Client: The target is an [Fe-S]-binding protein from Nitrospiraceae, and the sequence may cover only one domain of it. The name implies a protein that holds an iron-sulfur cluster. The binder is a nanobody. Both are numbered sequentially along the chain shown, not by an antibody scheme.
Target: MDATNVETQDPVITLTDAAVKEVKRLINVQGIEEGGLRLGVKGGGCSGLSYTINFDDKIGQYDQVHEIDGVKVIIDAKSAIYLQGTQLDYQKDLMGGNFKFLNPNANKTCGCGESFSA
Starting nanobody: QVQLQESGGGLVQAGGSLRLSCAASGNTSRILVDGWYRQAPGKERELVASIIFYGGTDYADSVKGRFTISRDNAKNTVYLQMNSLKPEDTAVYYCAASSEIYVGSPFHSSNFYDYWGQGTQVTVSS

Predicted structure:
């Protein structure tokens, strides 16, 4: 039977429209040809883990690469575990703009802000 | 590799102004955060001001309203405009840069900066 084995997988992470717009602007300002948004999770912060953002044009063998509304999103395999089900947002306030990760499955946030425990 | 070079330090009378510059060279397209730190003799290095390349700024309480950090992306240069200087502002001023944004983490921690300049002396006489 030629029933396709290809299943549309939910992306590891989603981006809000605000985040997509700001990421596209930043990639253009950085001048990174074919660059993408690299998302990660590293040790640090007051709850033990912190999200990281940078811009990268190198893709490792075990990186996941997603295209989300015209944004290339690069996530290493280890970070993907922690990023599953999260949403990246961008919010502008009186102190300037900030990216935020919205994670409905996090046990709690750190009292100092955006770090988390898993 | 990124190399940072400060300039603009010197001797100035209290109430005066100076503008510090931090020129970045090397692989500067990866710089996302810049900061100015200062260290007076016998004291710990402290954050003065920071700027994320998309415009967010932060300042130490002791300099708010008197100091302004800004960035000229075309020149890969970060400035610290210091007005209404006080003798307490006397210190070696260091610029610093990072290639990563730690979401939600305060950038006043020196542990988050990958690159540092050699420092420039600012001396404010009474």
């Amino acid at each position: 039977m030629d029933a396709t084995n290809v299943e549309t997988q939910d992306p590891v992470i989603t981006l809000t429209d605000a985040a997509v717009k700001e990421v596209k602007r930043l990639i253009n300002v950085q001048g990174i040809e074919e660059g993408g948004l690299r998302l990660g999770v590293k040790g640090g912060g007051c709850s033990g883990l912190s999200y990281t953002i940078n811009f990268d044009d190198k893709i490792g063998q075990y990186d996941q690469v997603h295209e989300i509304d015209g944004v290339k999103v690069i996530i290493d395999a280890k970070s993907a575990i922690y990023l599953q089900g999260t949403q990246l947002d961008y919010q502008k306030d009186l102190m300037g703009g900030n990216f935020k990760f919205l994670n409905p499955n996090a046990n709690k946030t750190c009292g100092c802000g955006e770090s988390f425990s898993a | 590799q990124v190399q940072l070079q400060e300039s603009g330090g010197g001797l100035v009378q209290a109430g005066g102004s100076l503008r510090l510059s931090c020129a970045a060279s090397g692989n500067t397209s990866r710089i996302l955060v810049d900061g100015w730190y200062r260290q007076a003799p016998g004291k710990e290095r402290e954050l003065v001001a920071s700027i994320i390349f998309y415009g967010g700024t932060d300042y130490a309480d002791s300099v708010k309203g008197r100091f302004t950090i800004s960035r000229d992306n075309a020149k890969n240069t970060v400035y610290l405009q210091m007005n209404s200087l006080k003798p307490e502002d006397t210190a070696v001023y260091y610029c610093a840069a990072s290639s990563e944004i730690y979401v939600g983490s305060p950038f006043h921690s020196s542990n988050f900066y990958d690159y540092w300049g050699q420092g420039t002396q600012v001396t404010v006489s009474s």
Where does the nanobody sit?

Consultant: On a largely greasy face of the target with charges at its edges. Target helix residues L26 and Q30 lie near strand residues Y51, I53, F55, F99 and F101, while target K42 and D57 supply opposite charges. In the starting model, binder R30 in CDR1 forms a salt bridge with target D57, and L32 rests against N54 and F55. From CDR2, F53 and Y54 both cover L26. In CDR3, E100 pairs with K42, Y102 lies on T52, and I101 and V103 make backbone-to-backbone hydrogen bonds with I53 and Y51.

Client: How far can these results be trusted?

Consultant: Structures and rankings alike are computed, not measured, so real binding could turn out differently.

Client: Start with F53Y/I101Y/V103Y, one replacement in CDR2 and two in CDR3. How does that mutant do?

Consultant: It ranks worse than the start, which remains the running best. Originally F53 covers L26, Q30 and F55, I101 holds I53 through the backbone, and V103 holds Y51 while its side chain meets I53, F101 and E114. None of the three tyrosines is placed reliably in the new model. The added bulk and polarity may suit this greasy surface poorly, but the mutant can't say which replacement matters.

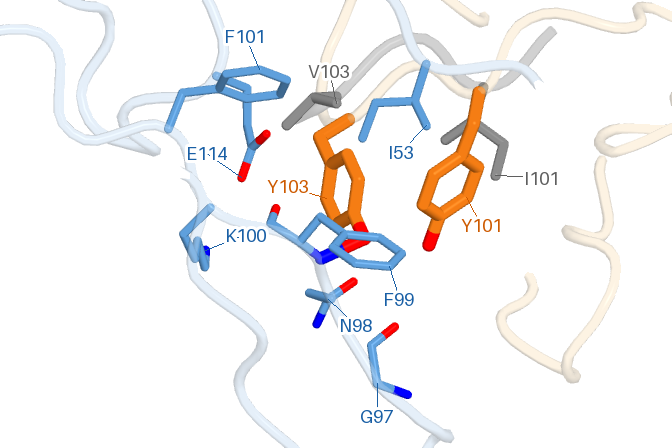
Close-up of I101Y and V103Y near target I53, F99 and F101, with old side chains gray, new ones orange and target residues blue. These views use one predicted model apiece and draw its polar contacts as dashes; the text goes by what most predictions agree on, which may be fewer bonds.

Client: Next is G104M, late in CDR3, where a bare glycine gains a long side chain.

Consultant: That mutant scores below the running best, so G104 stays. The glycine only grazes target C112 and E114, and the model gives no dependable position for the methionine. One possible reason is size: a long side chain needs room that glycine does not.

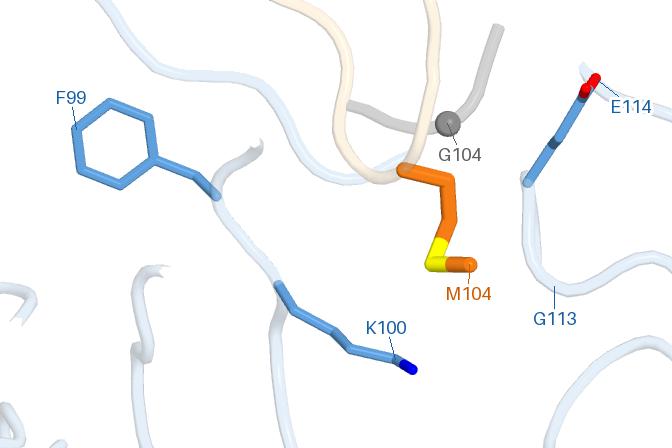
Close-up of G104M near target F99, K100, G113 and E114.

Client: What about V103Y by itself?

Consultant: It ranks worse, and the start is still the running best. V103 combines a backbone hydrogen bond to Y51 with packing on Y51, I53, F101 and E114; Y103 has no reliable placement, so none of that can be counted on. Tyrosine is probably too large here. This replacement is enough to lower the ranking alone, though that doesn't clear F53Y or I101Y.

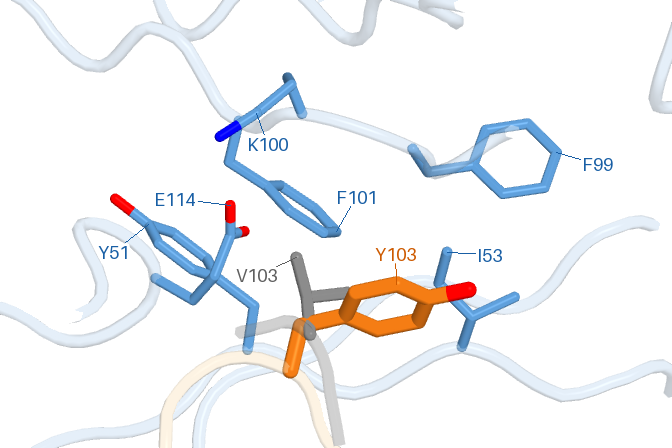
Close-up of V103Y near target Y51, I53, F99 and F101.

Client: Now I101V/P106R: a slightly smaller side chain at 101, and an arginine for a proline further along CDR3.

Consultant: This mutant scores above the start and becomes the running best, so both replacements carry forward. V101 keeps the backbone hydrogen bonding with I53 that I101 had. Neither P106 nor R106 has a steady contact with the target, and V103 loses its packing on E114. The contacts don't explain the gain, and the two replacements aren't separated.

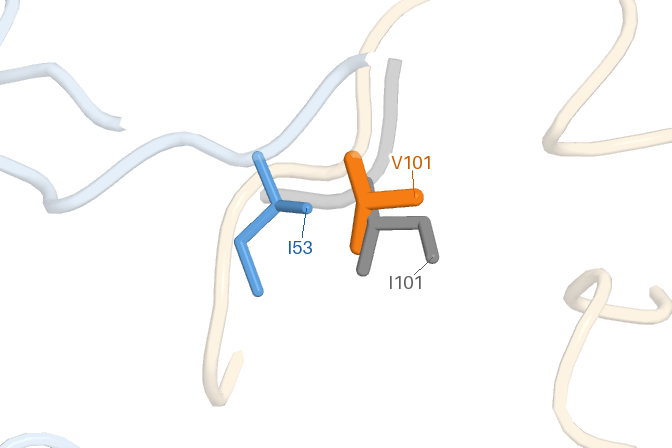
Close-up of I101V beside target I53.

Client: Position 101 again: V101P on the running best.

Consultant: Far worse; V101 stays. Valine's listed contact is the backbone-to-backbone hydrogen bonding with I53, and P101 has no trustworthy pose in which to keep it. Proline stiffens the chain and is poorly equipped for backbone hydrogen bonding, which likely hurts at a position that relies on it.

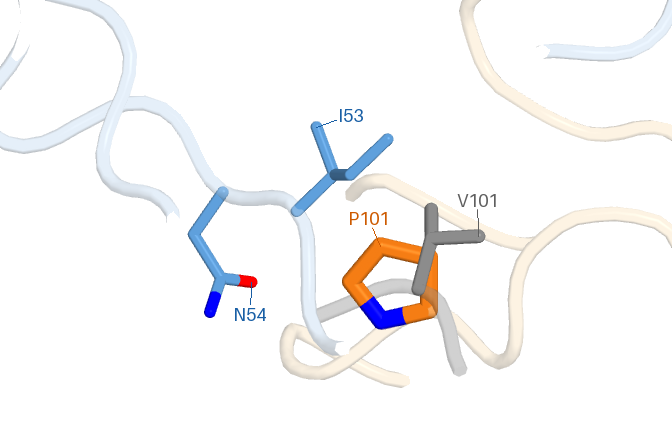
Close-up of V101P near target I53 and N54.

Client: S29Y/G104N puts a larger aromatic in CDR1 and a polar side chain in CDR3.

Consultant: It ranks worse, and the running best is unchanged. S29 touches Q30 and I32 only lightly; Y29 does the same and also brushes D57. G104 has no steady contact, whereas N104 packs against E114. The listed contacts grow, yet the ranking falls, and they don't show why.

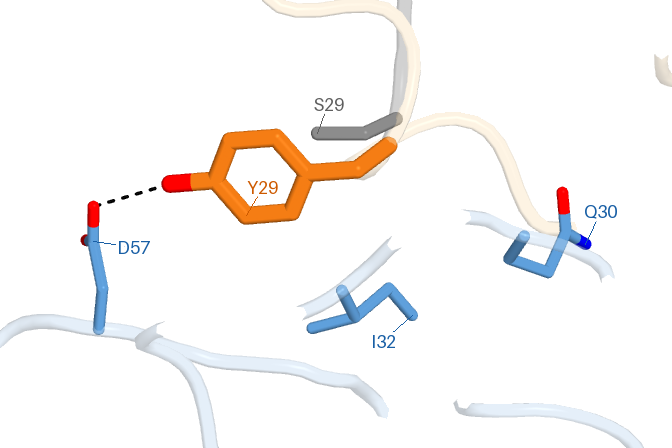
Close-up of S29Y near target Q30, I32 and D57.

Client: L32S/F53I/V101I changes all three CDRs. The last replacement restores the starting residue.

Consultant: The mutant scores far below the running best and is dropped. Before the change, L32 packs on N54 and F55, F53 on L26 and F55, and V101 bonds to I53 through the backbone. Afterwards, S32, I53 and I101 all lack a reliable pose. Replacing leucine with small, polar serine plausibly weakens the greasy contact, but the three effects can't be separated.

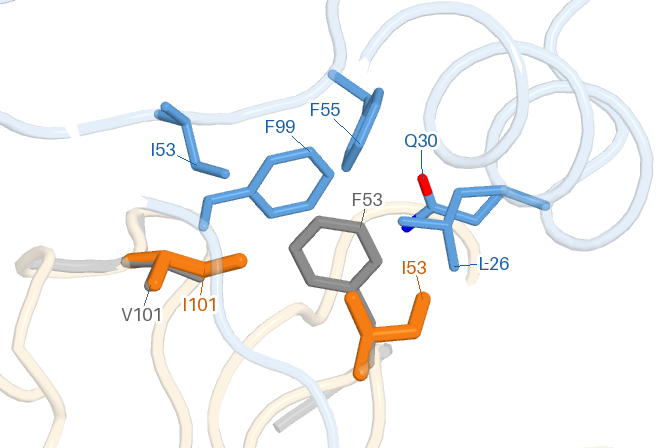
Close-up of F53I and V101I near target L26, I53, F55 and F99.

Client: S105P, alone, in CDR3?

Consultant: Far worse, so S105 is kept. The serine has no steady target contact to lose, and P105 isn't confidently placed, so the contacts don't account for the drop. Proline's rigidity may disturb the CDR3 loop in this particular design.

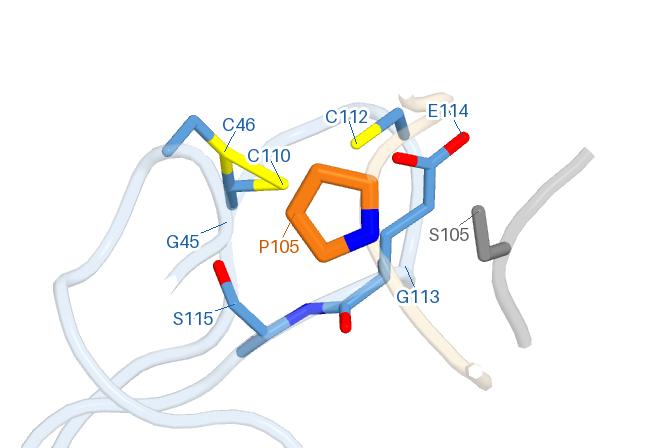
Close-up of S105P near target C112, G113 and E114, with the variant laid onto the earlier design's pose.

Client: R30S/Y54F/V103I touches each CDR once.

Consultant: This one also falls far below the running best, which stands. R30 makes a salt bridge with D57, Y54 packs on L26, N98 and F99, and V103 bonds to Y51 through the backbone while packing on Y51, I53 and F101. The replacements have no dependable poses. Serine carries no charge to pair with D57, a plausible part of the loss, though the blame can't be assigned from this mutant.

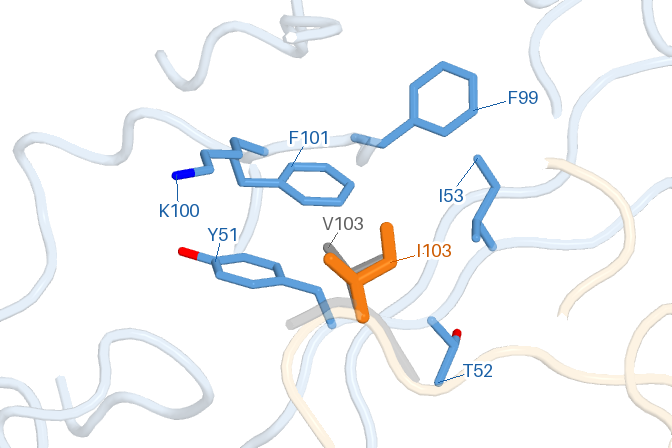
Close-up of V103I near target Y51, I53, F99 and F101.

Client: Then Y54F alone, which simply removes tyrosine's hydroxyl in CDR2.

Consultant: It ranks better and becomes the new running best. Y54 packs on L26, N98 and F99; F54 keeps L26 and F99, exchanges N98 for Y90, and adds a backbone hydrogen bond to Y90. Elsewhere, the backbone of S29 now bonds to Q30. A fully greasy ring probably suits this patch better than one with a hydroxyl.

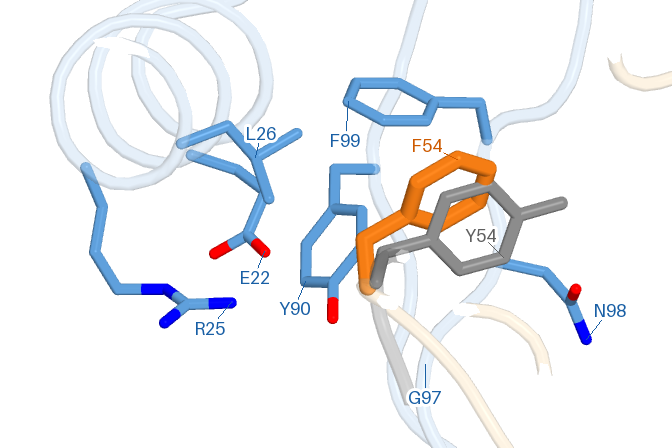
Close-up of Y54F near target L26, Y90, N98 and F99.

Client: With F54 in place, R30S/G56D/Y102P changes one residue in each CDR.

Consultant: Far worse, and nothing carries over. R30 both packs on D57 and pairs with its charge, G56 lightly touches M95, G96 and G97, and Y102 lies on S50 and T52. S30, D56 and P102 all come without a reliable pose. Losing the charge opposite D57 and the aromatic ring at 102 could each contribute, but the mutant doesn't separate them.

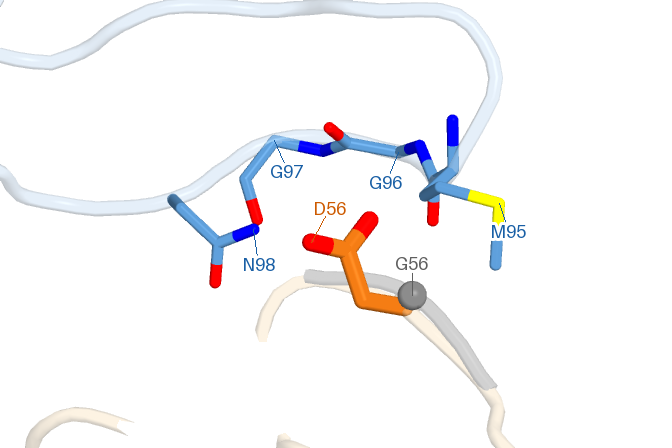
Close-up of G56D near target M95, G96 and G97, with the variant laid onto the earlier design's pose.

Client: S29L/L32F makes two CDR1 side chains larger and greasier.

Consultant: The mutant scores far below the running best. S29 has a backbone hydrogen bond to Q30, and L32 packs on F55; neither L29 nor F32 is confidently positioned. Extra bulk may fit badly here, but whether one replacement or both are responsible remains open.

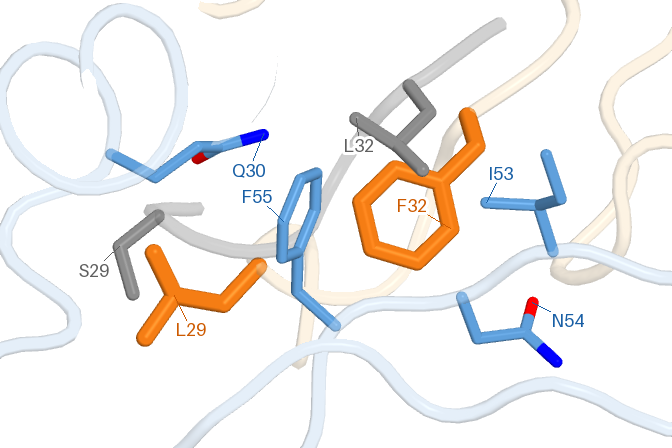
Close-up of S29L and L32F near target Q30, N54 and F55.

Client: And R30N/F54I, in CDR1 and CDR2?

Consultant: It ranks far worse, leaving R30 and F54 in the running best. R30 packs on and pairs with D57, while F54 covers L26, Y90 and F99 and bonds to Y90 through its backbone. N30 and I54 have no reliable pose. Asparagine lacks arginine's charge and isoleucine lacks an aromatic ring, so either change could matter.

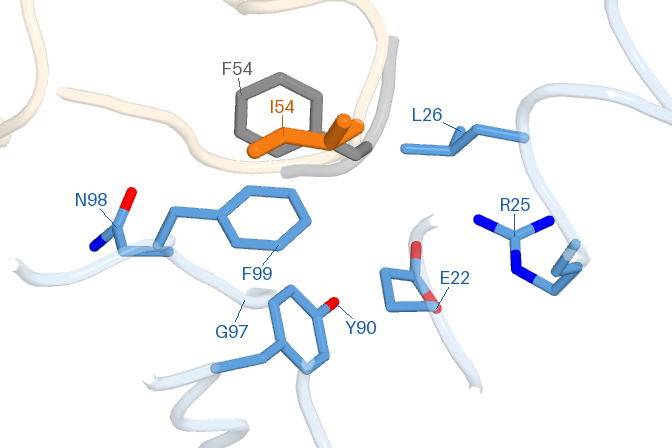
Close-up of F54I near target L26, Y90 and F99.

Client: R30Y/F53A/V103I is next: an aromatic in CDR1, a much smaller side chain in CDR2 and a slightly larger one in CDR3.

Consultant: This mutant scores above the running best and replaces it, so all three carry forward. Y30 gives up the salt bridge but packs on I32, F55, D56 and D57 and hydrogen-bonds to D57. A53 loses F53's packing on L26, V29 and Q30, while its backbone bonds to R25. I103 keeps V103's contacts and adds F99; Y102 also gains packing on K42. Tyrosine's ability to pack and hydrogen-bond may offset the lost charge, but the gain belongs to the set.

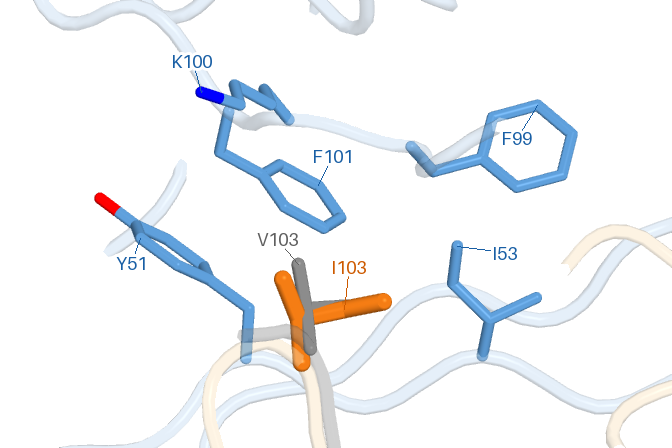
Close-up of V103I near target Y51, I53, F99 and F101.

Client: T57I/S105P pairs a CDR2 replacement with proline at 105 in CDR3.

Consultant: It ranks about level with the running best, which therefore stays. Neither T57 nor I57 has a steady target contact. S105 has none either, and P105 only skims L49 and S50. Little changes at the interface, consistent with a flat result. Proline at 105 fares far worse alone in an earlier design, so its effect may depend on the background or on T57I.

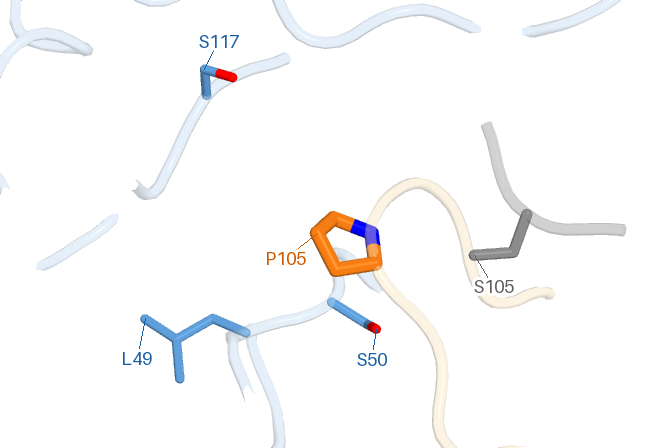
Close-up of S105P near target L49 and S50, with the old binder laid onto the new pose.

Client: That is the last mutant. Which design comes out on top?

Consultant: The one carrying R30Y, F53A, Y54F, I101V, V103I and P106R relative to the start. It ranks far better than the start, and its modelled interface is confident.
Best design: QVQLQESGGGLVQAGGSLRLSCAASGNTSYILVDGWYRQAPGKERELVASIIAFGGTDYADSVKGRFTISRDNAKNTVYLQMNSLKPEDTAVYYCAASSEVYIGSRFHSSNFYDYWGQGTQVTVSS

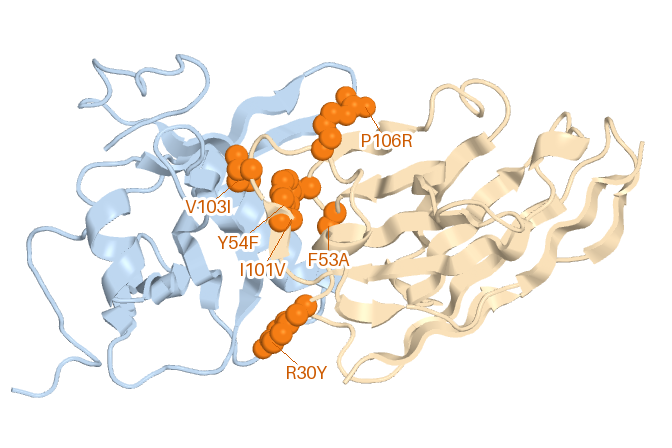
The whole final complex, with the target pale blue, the binder pale orange and the side chains that differ from the start shown as orange spheres.

Client: So what does this target want from a binder?

Consultant: The predictions favor a greasy centre with polar contacts around it. At 54, an aromatic ring without a hydroxyl suits L26, Y90 and F99: phenylalanine beats tyrosine in a direct comparison. At 103, use valine or isoleucine against Y51, I53 and F101, and avoid tyrosine, which ranks worse by itself. At 101, valine or isoleucine can keep the backbone link to I53; proline is strongly disfavored.

Client: And the edges?

Consultant: Position 30 should engage D57, through arginine's charge or tyrosine's packing and hydrogen bond. Serine and asparagine appear there only in losing combinations, so the case against them is suggestive. The same doubt covers replacements of S29, L32 and Y102, which are best left alone: they meet Q30, F55, and K42 with T52. Keep E100 opposite K42 too, though no mutant tests it. Alanine at 53 works within a winning set, but its own effect is unknown.

Client: What else calls for caution?

Consultant: Keep G104, since methionine alone ranks worse. Treat proline at 105 as risky but dependent on context. Above all, don't just count contacts: S29Y/G104N adds some and still ranks worse.